Antibody side chains at the surface of a HIT family protein

The surface covered by this antibody Fv, on a HIT family protein from Ligilactobacillus acidipiscis, runs from an exposed loop bearing histidine, tyrosine and lysine to a largely hydrophobic patch where strands meet a helix.

Target sequence: MCLFCQIIAHQIPSYKIWEGETTLIILDNAQDMNYHMLIMPKKHVTNIMACDQETLSHLIKVIQMISNHCIDHGFTGVNILNANGKAAGQLIQHLHFHLLARKNGWY

Starting Fv: VH: QVQLVQSGAEVKKPGSSVKVSCKASGGSFSKYFFSWVRQAPGQGLEWMGSINPANGKTNYAQKFQGRVTITADESTSTAYMELSSLRSEDTAVYYCARLNGRYFDHWGQGTLVTVSS VL: DIQMTQSPSSVSASVGDRVTITCRASQGIGFTLNWYQQKPGKAPKLLIYAVIFLQSGVPSRFSGSGSGTDFTLTISSLQPEDFATYYCQQAGGGYTFGQGTKVEIK

In silico complex, binder last:
Amino acid sequence: MCLFCQIIAHQIPSYKIWEGETTLIILDNAQDMNYHMLIMPKKHVTNIMACDQETLSHLIKVIQMISNHCIDHGFTGVNILNANGKAAGQLIQHLHFHLLARKNGWY
Amino acid sequence: QVQLVQSGAEVKKPGSSVKVSCKASGGSFSKYFFSWVRQAPGQGLEWMGSINPANGKTNYAQKFQGRVTITADESTSTAYMELSSLRSEDTAVYYCARLNGRYFDHWGQGTLVTVSS
Amino acid sequence: DIQMTQSPSSVSASVGDRVTITCRASQGIGFTLNWYQQKPGKAPKLLIYAVIFLQSGVPSRFSGSGSGTDFTLTISSLQPEDFATYYCQQAGGGYTFGQGTKVEIK
Repeated sequence: MCLFCQIIAHQIPSYKIWEGETTLIILDNAQDMNYHMLIMPKKHVTNIMACDQETLSHLIKVIQMISNHCIDHGFTGVNILNANGKAAGQLIQHLHFHLLARKNGWY
Repeated sequence: QVQLVQSGAEVKKPGSSVKVSCKASGGSFSKYFFSWVRQAPGQGLEWMGSINPANGKTNYAQKFQGRVTITADESTSTAYMELSSLRSEDTAVYYCARLNGRYFDHWGQGTLVTVSS
Repeated sequence: DIQMTQSPSSVSASVGDRVTITCRASQGIGFTLNWYQQKPGKAPKLLIYAVIFLQSGVPSRFSGSGSGTDFTLTISSLQPEDFATYYCQQAGGGYTFGQGTKVEIK
């Protein structure tokens, strides 16, 4: 059971930002200066290549919603990052998107 | 609608113990952590500890380690907090609160515990 | 333990005033900072979580900002129902509350 599946199953704690029927957003407080969130499907889907179109479409809608919230609350830009496969730096084999909200230029 | 309903006020003598209950309704009991937070008269809020009802694991504030026991009964959706070796400075309102990850999104009505000789 | 220090301890204000309450952590907590409102004789009520997210039913006149060690709660136009005590709470290591800021009618 991967780390994100354990969080979704309430086996380990997380800082939940938003939880829908099929999607979870958590705060990633990994000591960077950016407001950093992780957006993921609740079901275990390894990567974007393994994800059905309906699930992926819903994930993009949720990403847009949370991005708009960040802009409405003082951030001036967001990065959306997704790594798929070990070669691309995916460490946890559960599909997830990084959202980094920024007030200043890219770092 | 999530509701947290606590047991009634208690008057206790020093050296005794108190056990306060918190019944949760309107939500999935085992999908949230439950915490106890107290407030002495005219004072601020002090976290005492939390429990995950799904596995019974607890986390206690160091100040209360050894005196507080937090338990949960999934079949009745009820959390309990027992504080032993009571002193007059333990006089406070004791709140149960649902921990949604790392914030307390719902609170019980509070239980006044008075410790007097 | 991470200590949380609020300032001011109290503020006297009139309806319509902009009120700012600050909260300082003894060490960096990133964005793991929440705000609560408590009225006399009542349980605390969550207002804001993770600095910028309003709990359902909280009016938009409440907002939060900050990061790291320094955080601010702002009430843009104070209303009669906002006279209360406000607490910050960190979640970067354990759960500790600030000592509270009482907002009183002038």

All structures and effects on binding are computed predictions, not measurements. Numbering is sequential along each chain. Binder residues are marked VH or VL, and unmarked residues belong to the target. Each design is made from the best one so far, called the reference, which is initially the starting Fv.

Design 1 is VH Phe33His + VL Gly30Val. The phenylalanine rests against target Pro13, while the glycine has no steady partner. Relative to the reference, the pair is predicted to make a far poorer binder. No reliable pose emerges, so contacts cannot show which replacement is responsible.

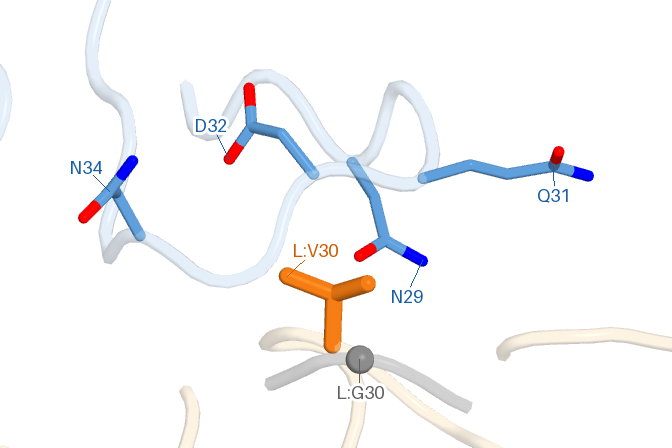
VL Gly30Val, laid onto the reference pose near target Asn29, Gln31, Asp32 and Asn34, with the old residue gray, the new orange and the target blue. Only one of the repeated predictions is pictured each time, with dashes for its possible hydrogen bonds; the description keeps to bonds found in a majority of the models.

Design 2 is VH Ala54Val + VL Phe53Ile. The alanine grazes His10, and the phenylalanine, in CDR-L2, lies against Ile17, Tyr35, Met37, Ile66 and His69. The computed effect is unfavorable for binding. The isoleucine reaches only Ile17, and VH Asn52 loses its hydrogen bond to the His10 backbone. A short, branched side chain probably cannot span strands and helix as the ring does.

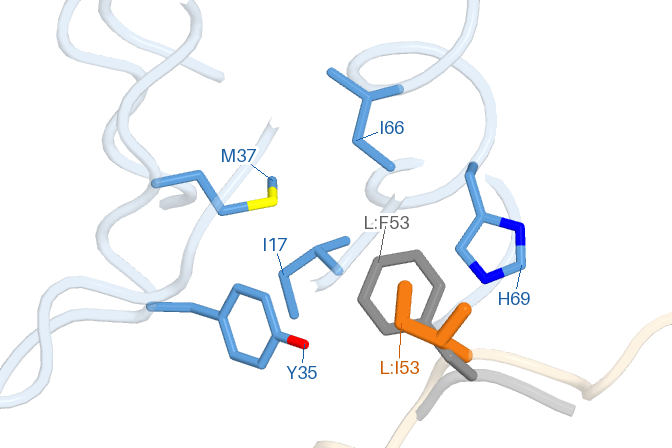
VL Phe53Ile with target Ile17, Tyr35, Met37, Ile66 and His69.

Design 3 is VH Asn100Asp, at a CDR-H3 position that brushes Lys16. Predicted affinity stands above that of the reference, and the replacement is kept. Aspartate forms a salt bridge with Lys16. Adding a complementary charge with little change in shape apparently outweighs the loss of a hydrogen bond from the VL Ile52 backbone to His69.

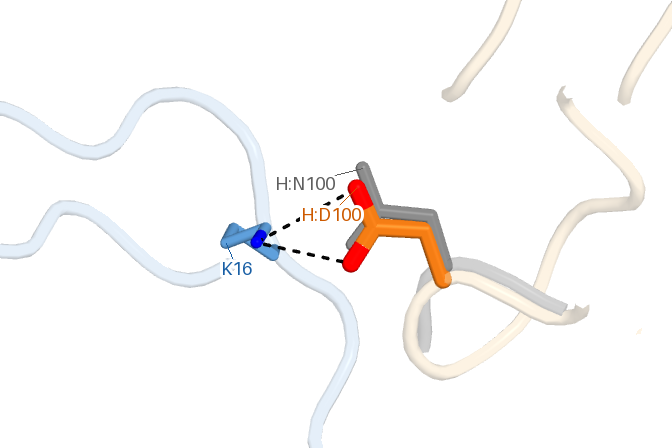
VH Asn100Asp with target Lys16.

Design 4 is VH Ser30Thr + VL Phe31Pro. The serine just reaches His10, and the phenylalanine covers Leu27, Asn34 and Tyr35. Next to the reference, this variant is expected to bind worse. Proline keeps Leu27 and Tyr35 but loses Asn34, threonine finds no steady contact, and VH Asn52 loses its bond to the His10 backbone. These losses, or proline's constraint on CDR-L1, may outweigh the contacts gained elsewhere.

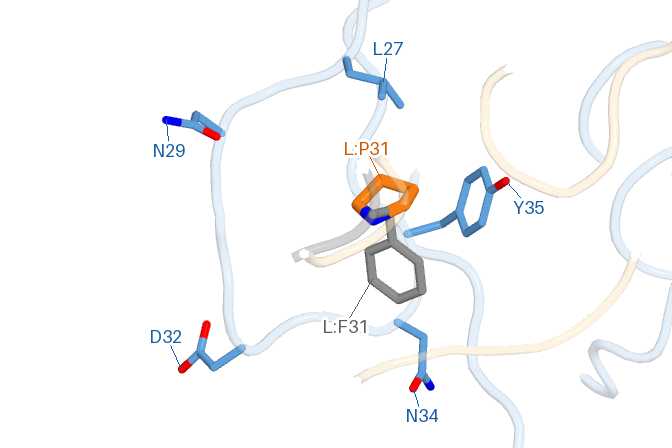
VL Phe31Pro with target Leu27, Asn34 and Tyr35.

Design 5 is VH Asp100Asn + VH Phe104Met. The aspartate pairs with Lys16, whereas the phenylalanine has no lasting target contact. This sequence is modelled to bind more loosely. The salt bridge disappears, as do the contacts of VH Tyr32 and VH Phe33 with His10. This supports the value of the negative charge, although the methionine could act indirectly.

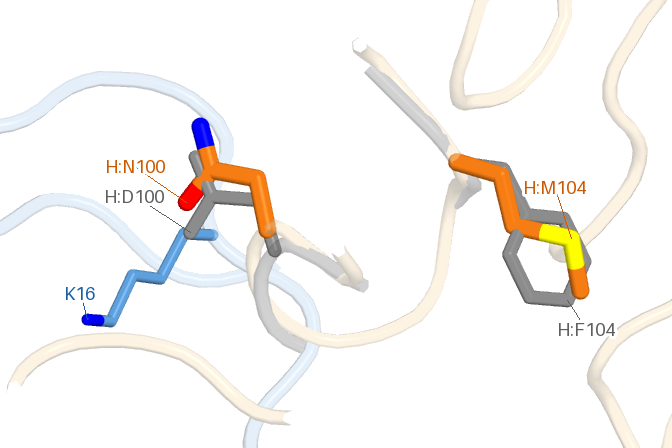
VH Asp100Asn + VH Phe104Met with target Lys16.

Design 6 is VL Gly30Tyr, replacing a residue that skims Asn29. It yields a roughly equivalent binder in the prediction and is not kept. Tyrosine lies against Leu27 and Ala30 and hydrogen bonds to the backbone of Asn34 and His36. The contacts do not explain why these additions bring no gain.

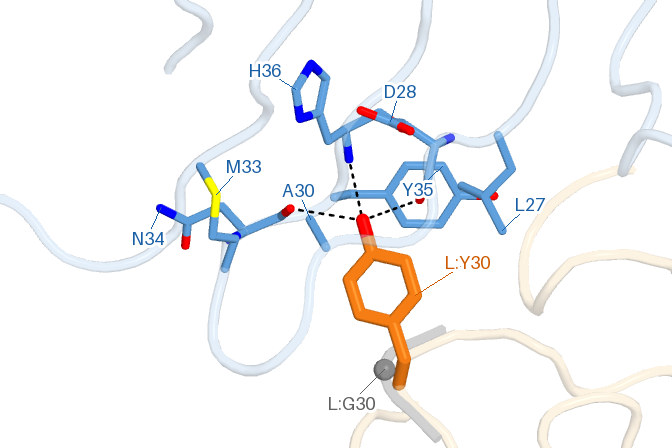
VL Gly30Tyr with target Leu27, Ala30, Asn34 and His36.

Design 7 is VH Asn52Arg + VH Arg102Leu. The asparagine hydrogen bonds to both backbone and side chain of His10, and the original arginine leans on Tyr15. The predicted effect is strongly unfavorable. The complex cannot be modelled with confidence. Arginine may be too long for the asparagine's close polar fit, but neither replacement is tested alone.

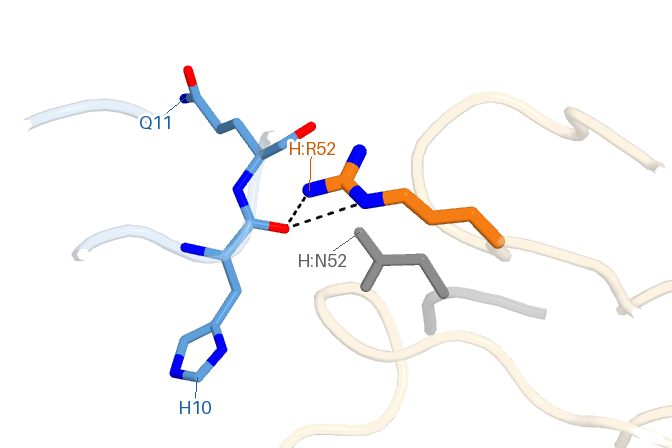
VH Asn52Arg with target His10 and Gln11.

Design 8 is VH Asn52Gln + VL Phe53Leu, changing the same partner of His10 and the ring that spans the hydrophobic patch. Computed affinity falls far below that of the reference. Glutamine bonds only to the backbone of His10, and leucine retains only Ile17 and His69. Although both replacements are conservative, these sites appear to depend on exact length and shape.

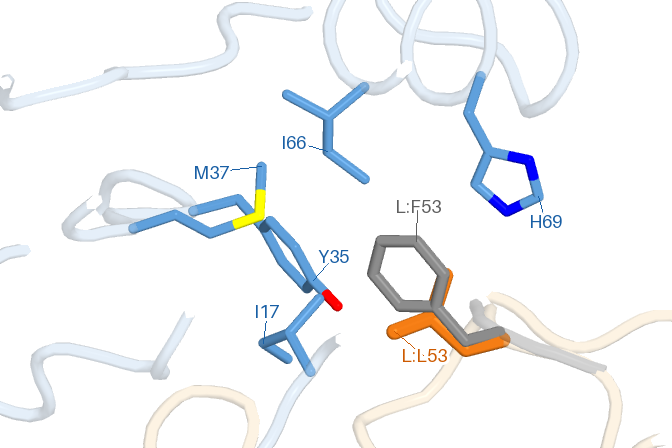
VL Phe53Leu with target Ile17, Tyr35, Met37, Ile66 and His69.

Design 9 is VH Ala54Ser + VL Phe31Tyr. The alanine sits at the edge of His10, and the phenylalanine meets Leu27, Asn34 and Tyr35. The variant is predicted to bind about as well as the reference, which stays. Serine remains peripheral and tyrosine keeps Asn34 and Tyr35, suggesting that the added hydroxyls are tolerated but contribute little.

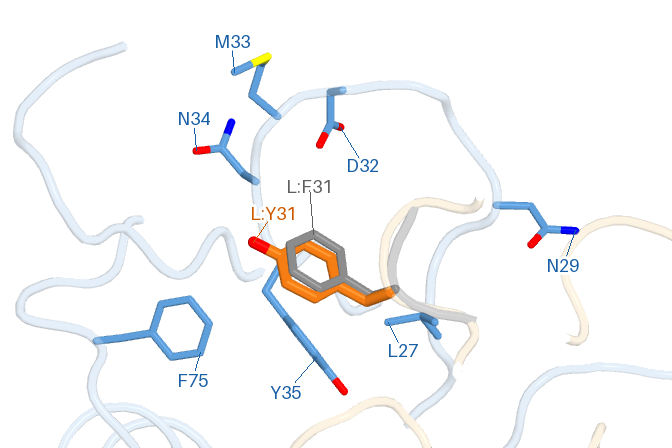
VL Phe31Tyr with target Leu27, Asn34 and Tyr35.

Design 10 is VH Arg102Ala + VL Phe31Ser, shortening one side chain that touches Tyr15 and another that touches Leu27, Asn34 and Tyr35. The sequence is expected to bind more loosely. Alanine still meets Tyr15, while serine keeps only Tyr35. Reduced packing is a plausible cause, though it cannot be assigned to either position.

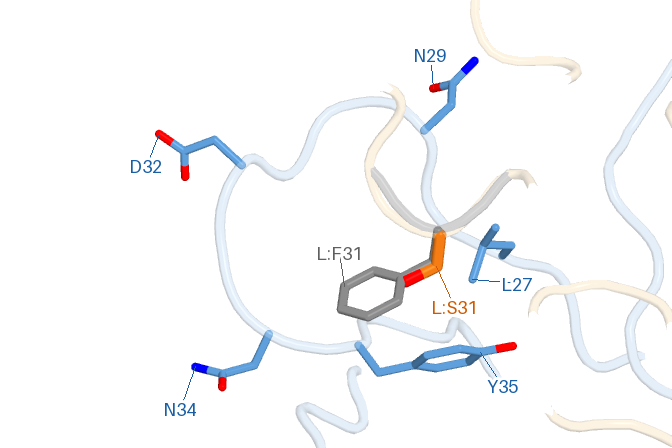
VL Phe31Ser with target Leu27, Asn34 and Tyr35.

Design 11 is VH Asp100Glu + VL Ala50Met. The aspartate holds Lys16, and the alanine sits against Tyr15 while its backbone hydrogen bonds to Tyr15 and Tyr35. Together the replacements make a much poorer predicted binder. There is no dependable pose to inspect. Methionine may crowd a closely fitted site, or the longer glutamate may misplace the charge.

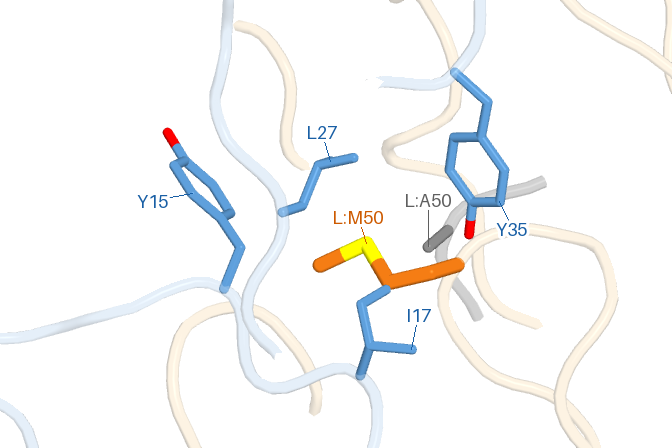
VL Ala50Met with target Tyr15, Ile17, Leu27 and Tyr35.

Design 12 is VL Thr32Ile + VL Ile52Phe. The threonine contacts Tyr15 and Asn29, and the original isoleucine contacts Tyr35 and His73. The modelled effect on binding is unfavorable. The new ring adds Phe75, but VL Ile32 loses Asn29 and VL Phe53 loses Met37. The extra bulk at one or both positions may disturb how VL sits.

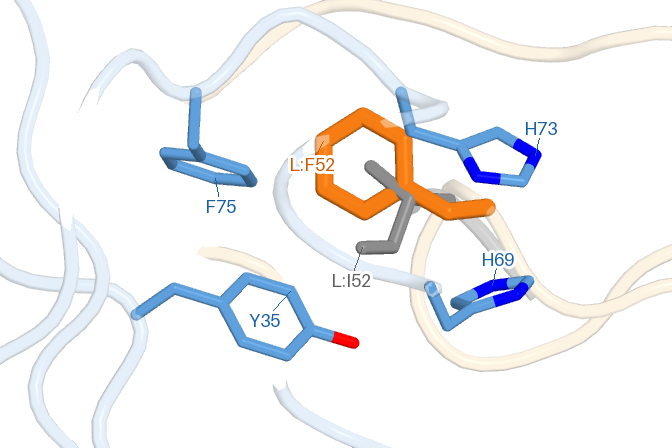
VL Ile52Phe with target Tyr35, His69, His73 and Phe75.

Design 13 is VH Gly101Ser + VL Thr32Tyr. The glycine lightly touches Ser14, and the threonine lies against Tyr15 and Asn29. Predicted affinity stands far below that of the reference. With no trustworthy pose, the cause is uncertain: tyrosine may not fit beside Tyr15, or CDR-H3 may need the flexibility of glycine.

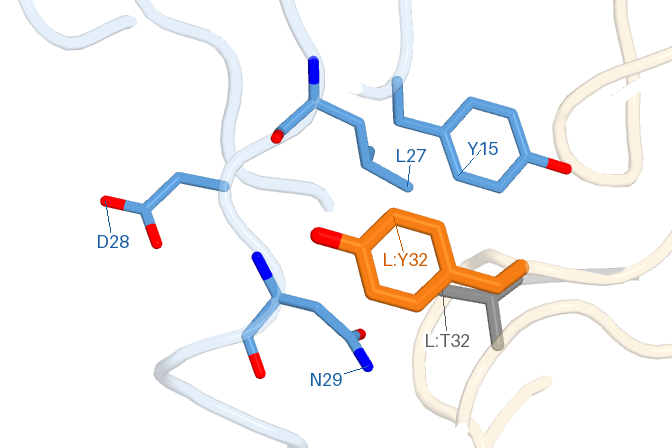
VL Thr32Tyr, laid onto the reference pose near target Tyr15, Leu27, Asp28 and Asn29.

Design 14 is VH Phe33Tyr, at a ring that rests on His10 and Pro13. The variant is computed to bind about equally well and is not adopted. Tyrosine makes the same contacts, so the shared ring probably does the work.

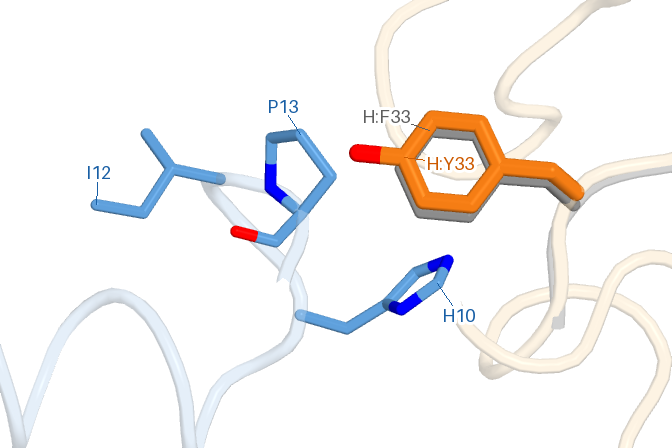
VH Phe33Tyr with target His10, Ile12 and Pro13.

Design 15 is VH Arg102Lys + VL Ile52Trp. The arginine lies along Tyr15, and the isoleucine touches Tyr35 and His73. This sequence is predicted to bind more tightly and becomes the reference. Lysine preserves the Tyr15 contact, while tryptophan keeps both earlier partners and adds His69, Cys70 and Phe75. Broader coverage of the helix by the indole is a likely reason, although lysine may share the credit.

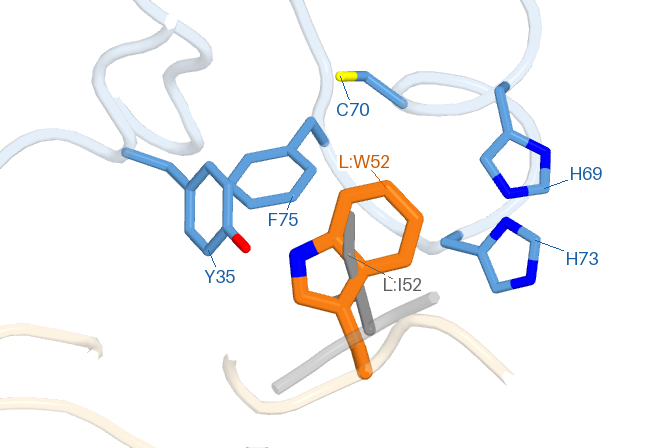
VL Ile52Trp with target Tyr35, His69, Cys70, His73 and Phe75.

Design 16 is VL Gly92Tyr, at a CDR-L3 position without a steady target partner. The replacement gives an essentially equivalent predicted binder, and the reference stays. Tyrosine only grazes Asn29, probably too lightly to matter.

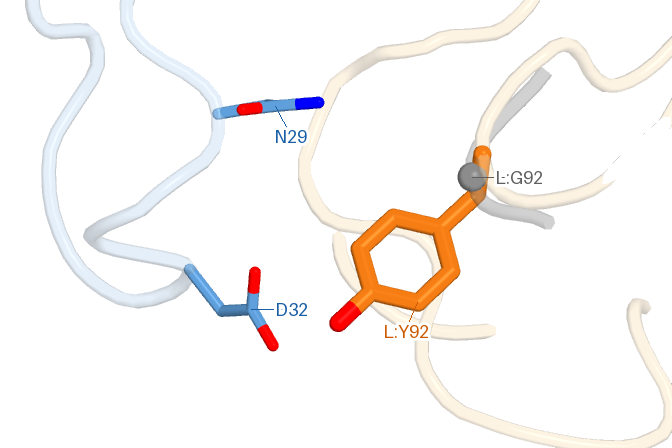
VL Gly92Tyr with target Asn29 and Asp32.

Design 17 is VL Phe31Ser + VL Thr32Ala. In this reference the phenylalanine touches Asn34 and Tyr35 and bonds through its backbone to Asn29, while the threonine meets Tyr15 and Asn29. The variant is expected to bind better, and both replacements are kept. Serine retains the backbone bond and touches Leu27 and Tyr35, alanine keeps Tyr15, and VH Tyr32 and VH Phe33 make contact with His10. Smaller residues may let the Fv settle more closely. The same serine accompanies a predicted loss in design 10, so its value probably depends on the surrounding sequence, or that loss comes from VH Arg102Ala.

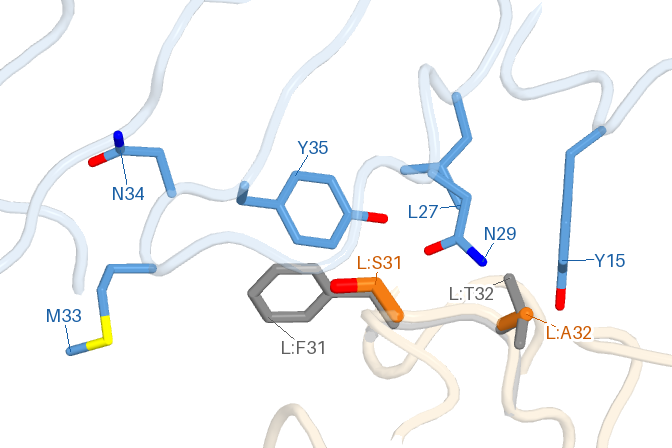
VL Phe31Ser + VL Thr32Ala with target Tyr15, Leu27, Asn29, Asn34 and Tyr35.

Design 17 is the best overall and is predicted to bind far better than the starting Fv, with a confidently modelled interface. It carries VH Asn100Asp + VH Arg102Lys + VL Phe31Ser + VL Thr32Ala + VL Ile52Trp.

Final Fv: VH: QVQLVQSGAEVKKPGSSVKVSCKASGGSFSKYFFSWVRQAPGQGLEWMGSINPANGKTNYAQKFQGRVTITADESTSTAYMELSSLRSEDTAVYYCARLDGKYFDHWGQGTLVTVSS VL: DIQMTQSPSSVSASVGDRVTITCRASQGIGSALNWYQQKPGKAPKLLIYAVWFLQSGVPSRFSGSGSGTDFTLTISSLQPEDFATYYCQQAGGGYTFGQGTKVEIK

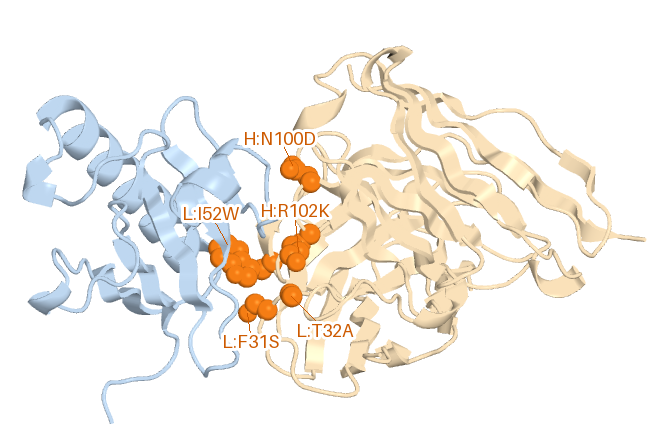
The final complex, with the target pale blue, the binder pale orange and the side chains that differ from the start as orange spheres.

On the hydrophobic patch of this target, the predictions favor large aromatic residues in CDR-L2: VL Phe53 spanning strands and helix, and VL Trp52 reaching from Tyr35 to His69, Cys70, His73 and Phe75. Around Tyr15 they favor small residues, VL Ala32 and VL Ala50, together with the long VH Lys102 and the unchanged VH Tyr103. VL position 31 needs no ring in this setting. Along the exposed loop, they favor VH Asp100 opposite Lys16, VH Asn52 at His10, and phenylalanine or tyrosine at VH position 33 over Pro13.

The predictions argue against aliphatic replacements for VL Phe53, added bulk at VL positions 32 and 50, longer side chains at VH position 52, and loss of the charge at VH position 100. The aspartate is the only gain isolated by a single replacement, so most of this advice rests on paired changes. Tyrosines added at the rim, at VL positions 30 and 92, bring no predicted benefit.